The surface this nanobody covers is built mostly from helices, with a patch of hydrophobic side chains bordered by several acidic ones and a loop bearing a tryptophan. It belongs to a sel1 repeat family protein from Campylobacter concisus.

Target sequence: MKKSILFLAFAVLSLSANWDENMQNCINKSDAKACESFTKKLSSECENKDKTSCFLYADMLGRGLGVEKDMVRSYEIFKSLCENGSSEACYELATNICKETA

Starting nanobody: QVQLQESGGGLVQPGGSLRLSCAASGLTFIILNMSWYRQAPGKERELVATTDSFFGNTQYADSVKGRFTISRDNAKNTVSLQMNSLKPEDTAVYYCNLYAFYGRRYRFYWGQGTQVTVSS

Modelled complex:
Amino acid sequence: MKKSILFLAFAVLSLSANWDENMQNCINKSDAKACESFTKKLSSECENKDKTSCFLYADMLGRGLGVEKDMVRSYEIFKSLCENGSSEACYELATNICKETA
Amino acid sequence: QVQLQESGGGLVQPGGSLRLSCAASGLTFIILNMSWYRQAPGKERELVATTDSFFGNTQYADSVKGRFTISRDNAKNTVSLQMNSLKPEDTAVYYCNLYAFYGRRYRFYWGQGTQVTVSS
């Protein structure tokens, strides 16, 4: 058990280090390759019902980072999150909808 | 605006324990990453521990592995650092760091720091 846990911990640490780098390079540097990796992972975790990943995936869709820009799908995801109790998603809809409809 | 408040620092003997806490408050935001950094006198600030909000991943500096544990309470927007088996070389100002989405921007937010002193 301990050796198996250590192996999994090493693999998790490797994924975490690479994942943090992809997130930072995508968001801060608009690195296309990093955005593809980051957004693909967000999409996968959103399918697994992780609310934070769904929120960020919707933001990536609205910006076209690592995925083809899709404002309609972005809006629908934010709307669903808001209806399911995400005050963050509700705030996003209320404060940013005018920017996208102009 | 996001505000960070650290607590739990102080003076402790070698081998002792402390628990640092950092509470984030302000308008609605999404936390991507919460971290603890430290800076000893005359040294550069270094990452101590980090955790993300999506995947449950944690990362520790080699010098603290097995002794420190980072944890977060998403309901309270709080991150904690349990520090066990403290050594004199752990003496530093400890800073809470938050990477967050707010106002359609991704930004780093820093606390003011809390002093940890490990001395006999």

Every structure and binding verdict here comes from computation, with no experiment behind it. Residues are numbered sequentially along each chain, not by an antibody scheme. Target residues are always labelled as such, and all others are the nanobody's. Each mutant is compared with the parent, the best design so far.

I30V+G103R is predicted to stabilize the complex and becomes the parent. In CDR1, the smaller valine keeps isoleucine's contacts with target F55 and E88. In CDR3, where glycine had no lasting partner, R103 lies against target Y91 and makes a backbone hydrogen bond to target E88. These additions may explain the gain, although neither substitution is tested alone.

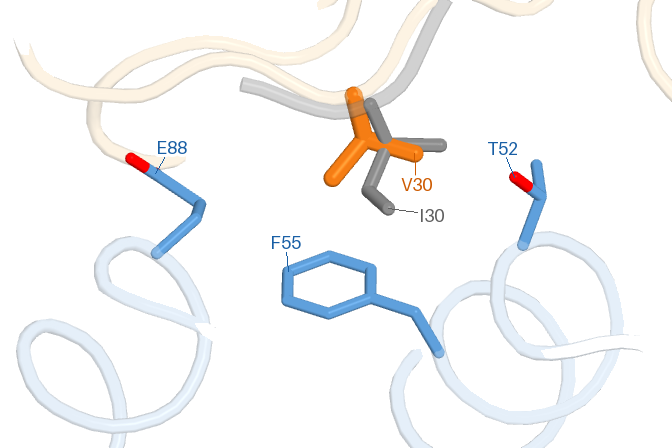
I30V near target T52, F55 and E88, with the old binder laid onto the new pose; the old side chain is gray, the new one orange and the target's residues blue. These views use one predicted model apiece and draw its polar contacts as dashes; the text counts only contacts that most of the models share.

T28I+N33D underperforms in silico. In the parent, these CDR1 residues touch target S87 and W19, respectively. The mutant cannot be placed reliably on the target, so its contacts are unknown, but an added negative charge may be unwelcome against a tryptophan.

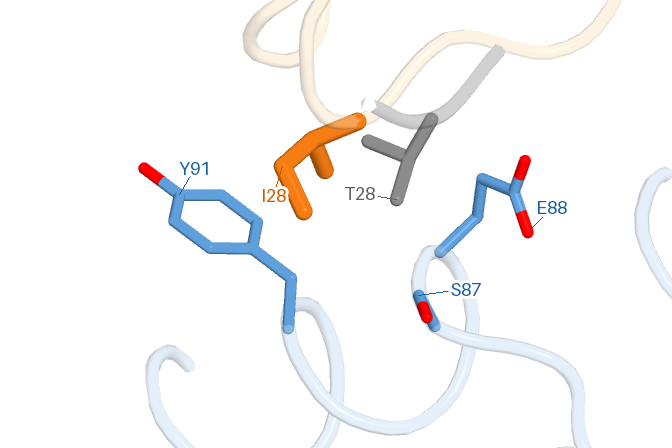
T28I beside target S87, E88 and Y91.

L32P+F101T is expected to reduce affinity sharply. L32 in CDR1 rests on target M23 and L56, and F101 in CDR3 on target F55, E88 and E92. No dependable pose emerges. Proline could distort its loop, while threonine offers much less reach than phenylalanine.

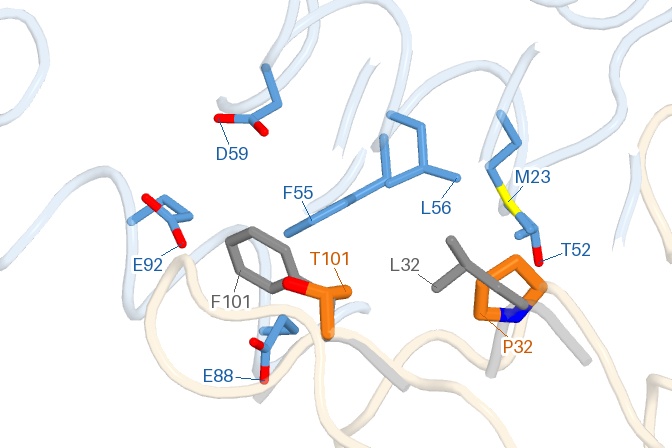
L32P and F101T among target M23, F55, L56, E88 and E92.

With L32V+R104E, predicted affinity is much lower. Valine shortens the side chain that meets target M23 and L56. In CDR3, R104 forms a salt bridge with target E92, hydrogen-bonds to target T95 and leans on target Y91. Glutamate could turn that attraction into repulsion, though the mutant's placement is too uncertain to show it.

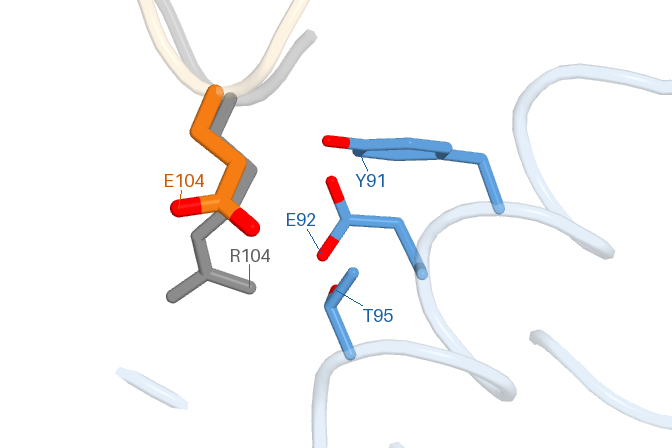
R104E near target Y91, E92 and T95, with the mutant laid onto the parent's pose.

F29M+R104F+Y106H is predicted to destabilize the complex severely. F29 has no steady partner, but phenylalanine at 104 cannot keep the salt bridge to target E92. Histidine also replaces a CDR3 tyrosine that covers target I27 and L56 and hydrogen-bonds to target D59. With no trustworthy pose and three changes at once, the cause stays open.

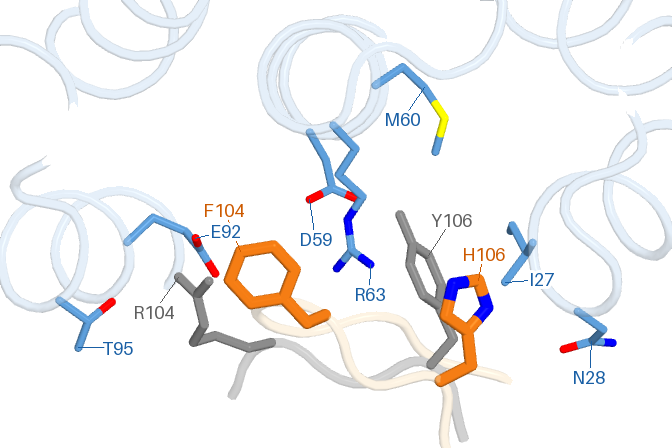
R104F and Y106H near target I27, D59, R63 and E92, with the mutant laid onto the parent's pose.

For V30F+F55Y+Y99F, predicted binding is greatly reduced. Position 30 gains a bulky ring where valine meets target F55 and E88. The nanobody's own F55, in CDR2, gains a hydroxyl amid target D20, F38, K41 and E45, while Y99 in CDR3 loses the hydroxyl available for its hydrogen bond to target N28. Crowding is plausible, but the modelled arrangement is unreliable.

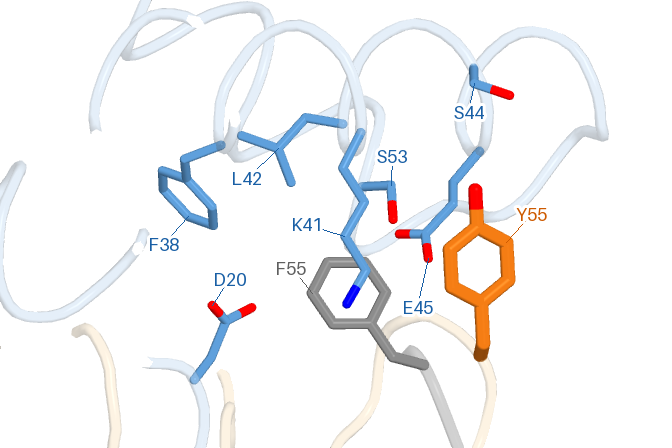
F55Y among target D20, F38, K41, L42 and E45.

F29H+V30M+F55E lowers predicted affinity. Position 29 has no stable contact to lose, methionine lengthens the side chain facing target F55 and E88, and glutamate replaces a ring with a negative charge near target D20 and E45. Repulsion and lost packing are reasonable guesses, since the pose is again unresolved.

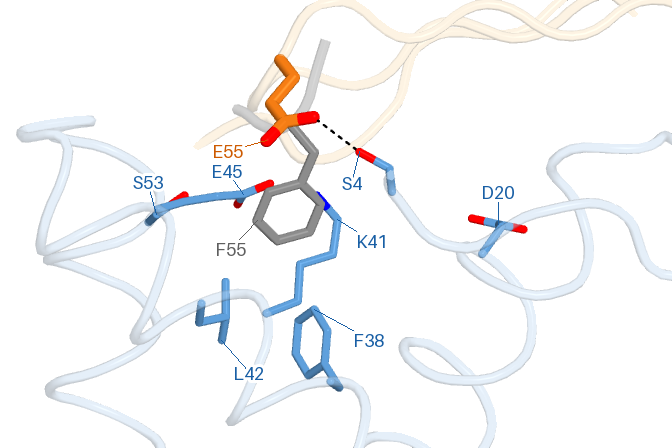
F55E among target D20, F38, K41, L42 and E45.

F101R is expected to enhance affinity and is carried forward. Arginine preserves the contact with target F55 and adds salt bridges to target D59 and E92. Its long hydrocarbon stem and charged tip seem well matched to an aromatic residue flanked by acids, enough to outweigh the like charge of nearby target R63.

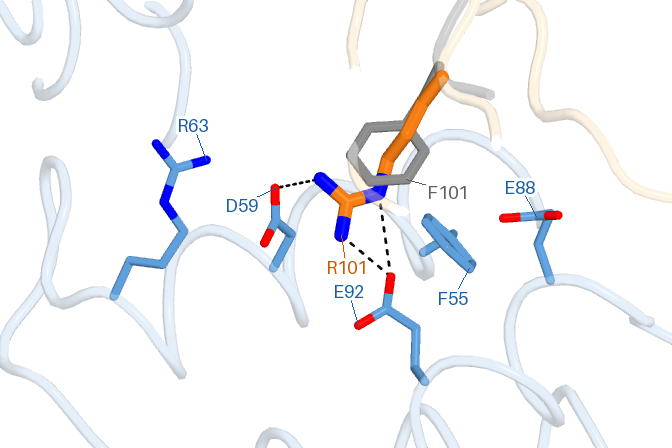
F101R with target F55, D59, R63, E88 and E92.

L32I+F54Y+F108D outperforms the parent in silico and replaces it. I32 retains leucine's partners, target M23 and L56. In CDR2, Y54 still contacts target M23, F38, T52 and L56, but trades target L42 for target D20. Position 108 in CDR3 gives up a marginal touch on target Q24. The pose shifts, bringing F55 onto target L42 and taking Y106 off target L56 and D59, so no single substitution can claim the gain.

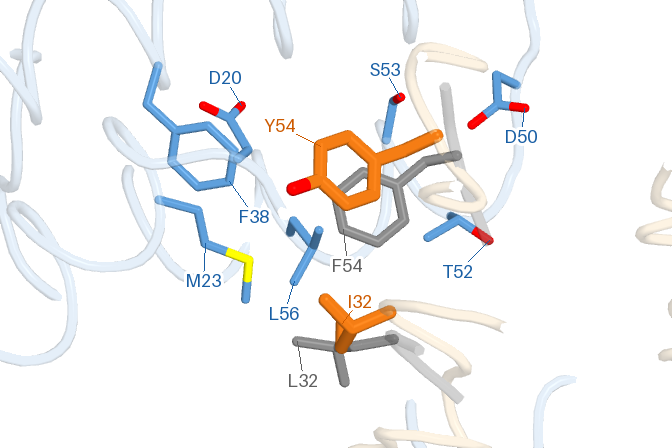
F54Y and L32I among target D20, M23, F38, T52 and L56.

Y102F+R104G leaves predicted binding about unchanged, and the parent stays. Either ring at CDR3 position 102 only grazes target E88. Glycine gives up arginine's contact with target Y91 and its salt bridge to target E92, and R103 loses a salt bridge to target E88. In apparent compensation, G104 makes a backbone hydrogen bond to target E88, while T50 and Q59 settle against target W19.

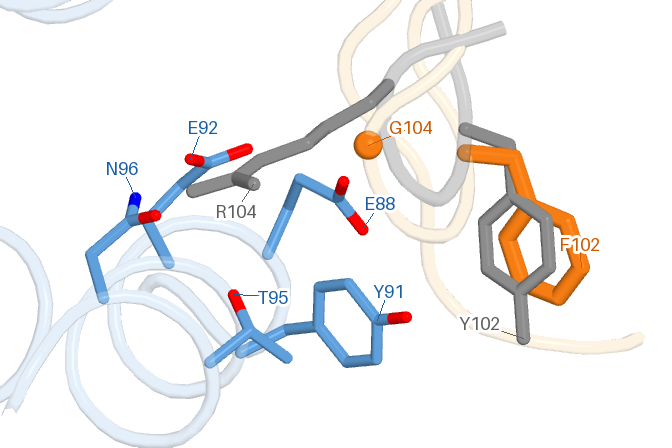
R104G and Y102F near target E88, Y91, E92 and T95.

V30T+R103T is predicted to destabilize the complex. T30 keeps valine's contacts but brings a polar hydroxyl to the site beside target F55. T103 still touches target Y91, yet loses both the backbone hydrogen bond and the salt bridge to target E88. The binder also shifts, putting D52 near the like-charged target D20. Any of these could contribute.

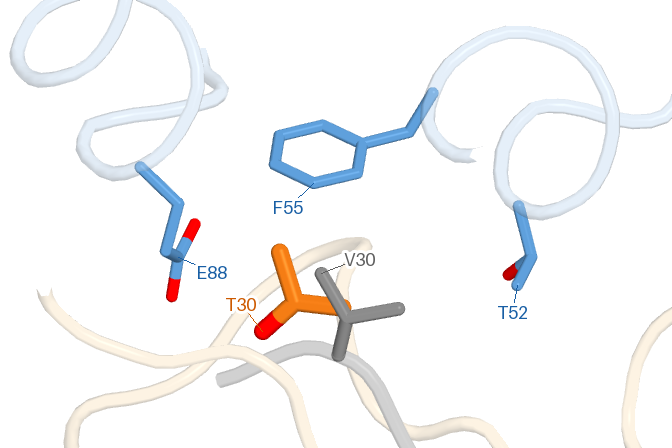
V30T beside target T52, F55 and E88.

With Q59N+Y106F, predicted binding is reduced. The shorter asparagine in CDR2 no longer reaches target N18, and F106 keeps target M23 but loses target I27. Both changes are chemically conservative, yet each removes a contact, which may account for the decline.

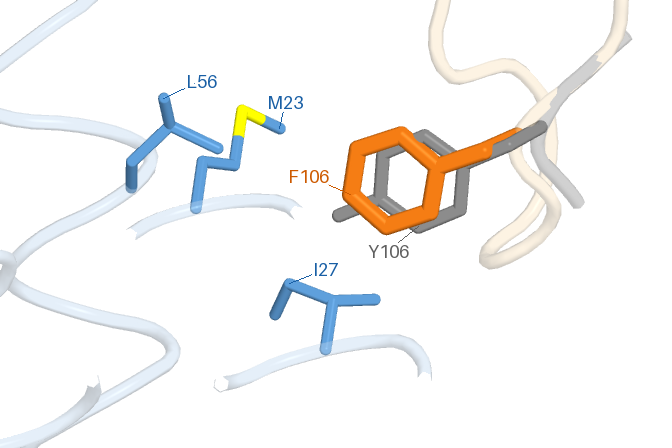
Y106F near target M23, I27 and L56.

Y102F alone makes essentially no difference to predicted affinity and is not kept. Phenylalanine sits more fully against target E88 than tyrosine does, but neither that contact nor the hydroxyl appears to matter much.

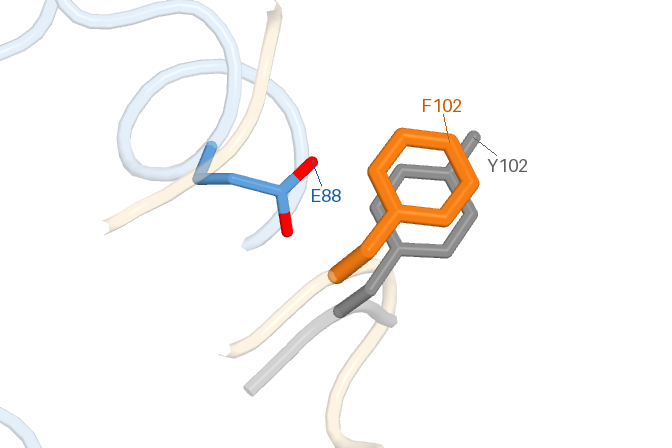
Y102F beside target E88.

Y99F+R104G improves predicted binding, giving a new parent. As the pose shifts, the ring at 99 moves from target W19 to target M23 and I27, a nonpolar setting suited to phenylalanine. G104 again exchanges the salt bridge to target E92 for a backbone hydrogen bond to target E88, and T50 and Q59 again meet target W19. R104G was neutral alongside Y102F, which hints that F99 or this particular pairing supplies the benefit. The earlier setback involving Y99F may therefore reflect its companions or its different parent.

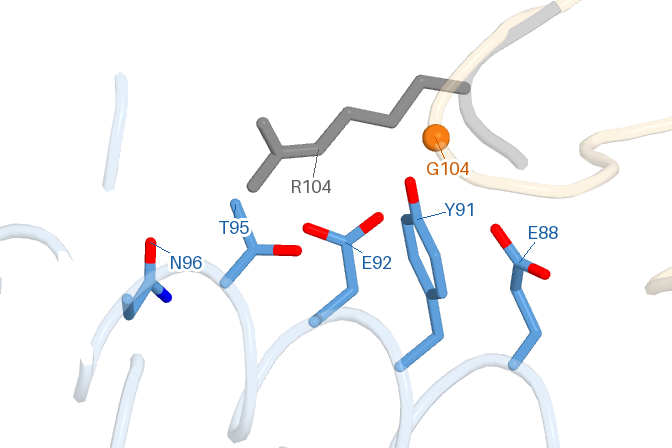
R104G near target E88, Y91, E92 and T95.

N33Y+Y102F underperforms by a wide margin in silico. N33 only brushes target A17, whereas Y33 lies against target W19 and hydrogen-bonds to target Q24. However, Y54 loses its contacts with target D20 and M23. Position 102 still just skims target E88, and Y102F was neutral in the previous parent, so the likelier explanation is that the large ring at 33 disturbs its neighbour's packing.

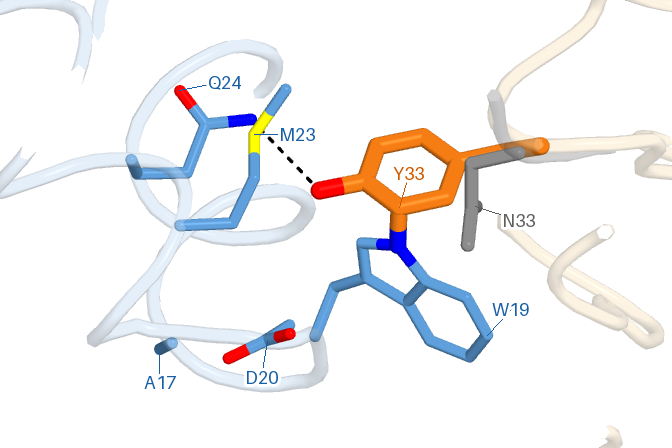
N33Y among target A17, W19, D20, M23 and Q24.

After R103L, predicted binding is about the same, so arginine is retained. Leucine preserves both the contact with target Y91 and the backbone hydrogen bond to target E88. In this parent, the position seems to rely on packing and backbone geometry more than on charge.

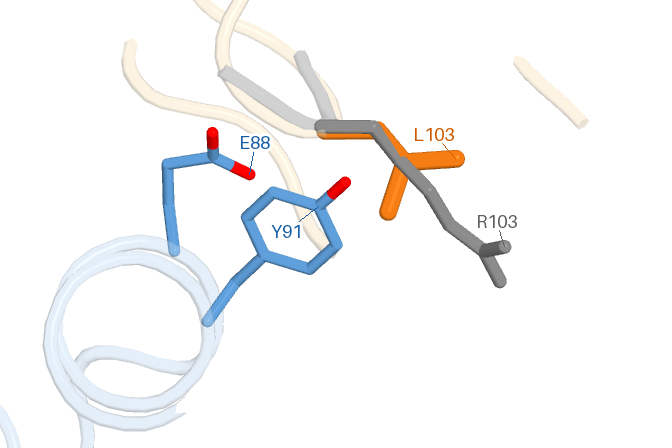
R103L beside target E88 and Y91.

I32L+F55G is expected to reduce affinity. Restoring leucine keeps the contacts with target M23 and L56. Glycine, however, removes the ring that covers target F38, K41, L42 and E45, leaving only glancing contact. The pose shifts, and Y54 loses its hydrogen bond to target D20. The missing ring is the more plausible cause, though its effect is not isolated.

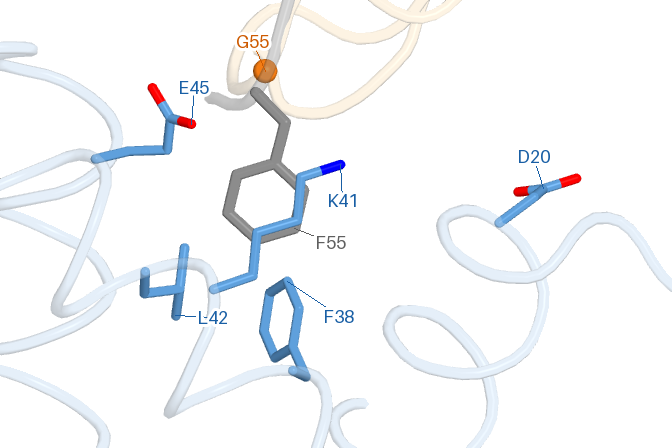
F55G among target D20, F38, K41, L42 and E45.

The best design overall is the parent established by Y99F+R104G, carrying I30V+L32I+F54Y+Y99F+F101R+G103R+R104G+F108D. It far outperforms the starting nanobody in silico, although its interface is predicted with only moderate confidence.

Final nanobody: QVQLQESGGGLVQPGGSLRLSCAASGLTFVIINMSWYRQAPGKERELVATTDSYFGNTQYADSVKGRFTISRDNAKNTVSLQMNSLKPEDTAVYYCNLFARYRGRYRDYWGQGTQVTVSS

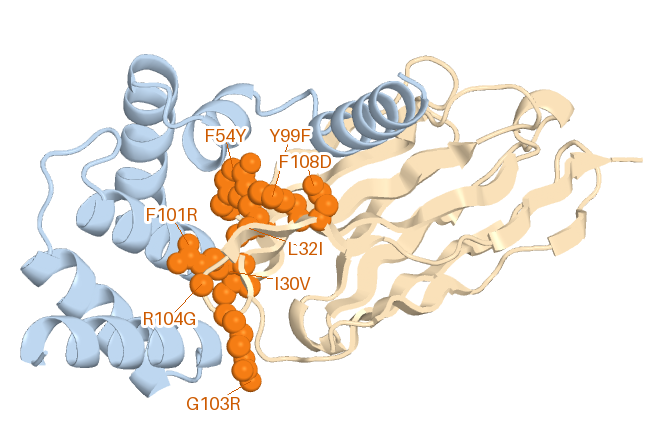
The final complex, with the target pale blue, the nanobody pale orange and the side chains that differ from the start as orange spheres.

Against this target, the predictions favor broad hydrophobic coverage. That means valine at 30 against target F55, isoleucine or leucine at 32 against target M23 and L56, and aromatic rings at 54, 55, 99 and 106. Y54 and Y106 combine packing with hydrogen bonds to target D20 and D59, respectively, while F55 covers target F38 and L42, and F99 covers target M23 and I27.

Along the acidic border, the clearest preference is arginine at 101, which in the final model forms salt bridges with target D59, E88 and E92. Positions 103 and 104 hold target E88 through backbone hydrogen bonds, with arginine or leucine serving at 103 and glycine at 104. Position 102 accepts either tyrosine or phenylalanine.

The warnings are less certain, because each comes from combined substitutions. The predictions disfavor mutants that replace F55 or Y106, put proline or valine at 32, place a bulky or polar residue at 30, introduce tyrosine at 33, shorten 101 or 103 to threonine, or add a negative charge at 33, 55 or 104.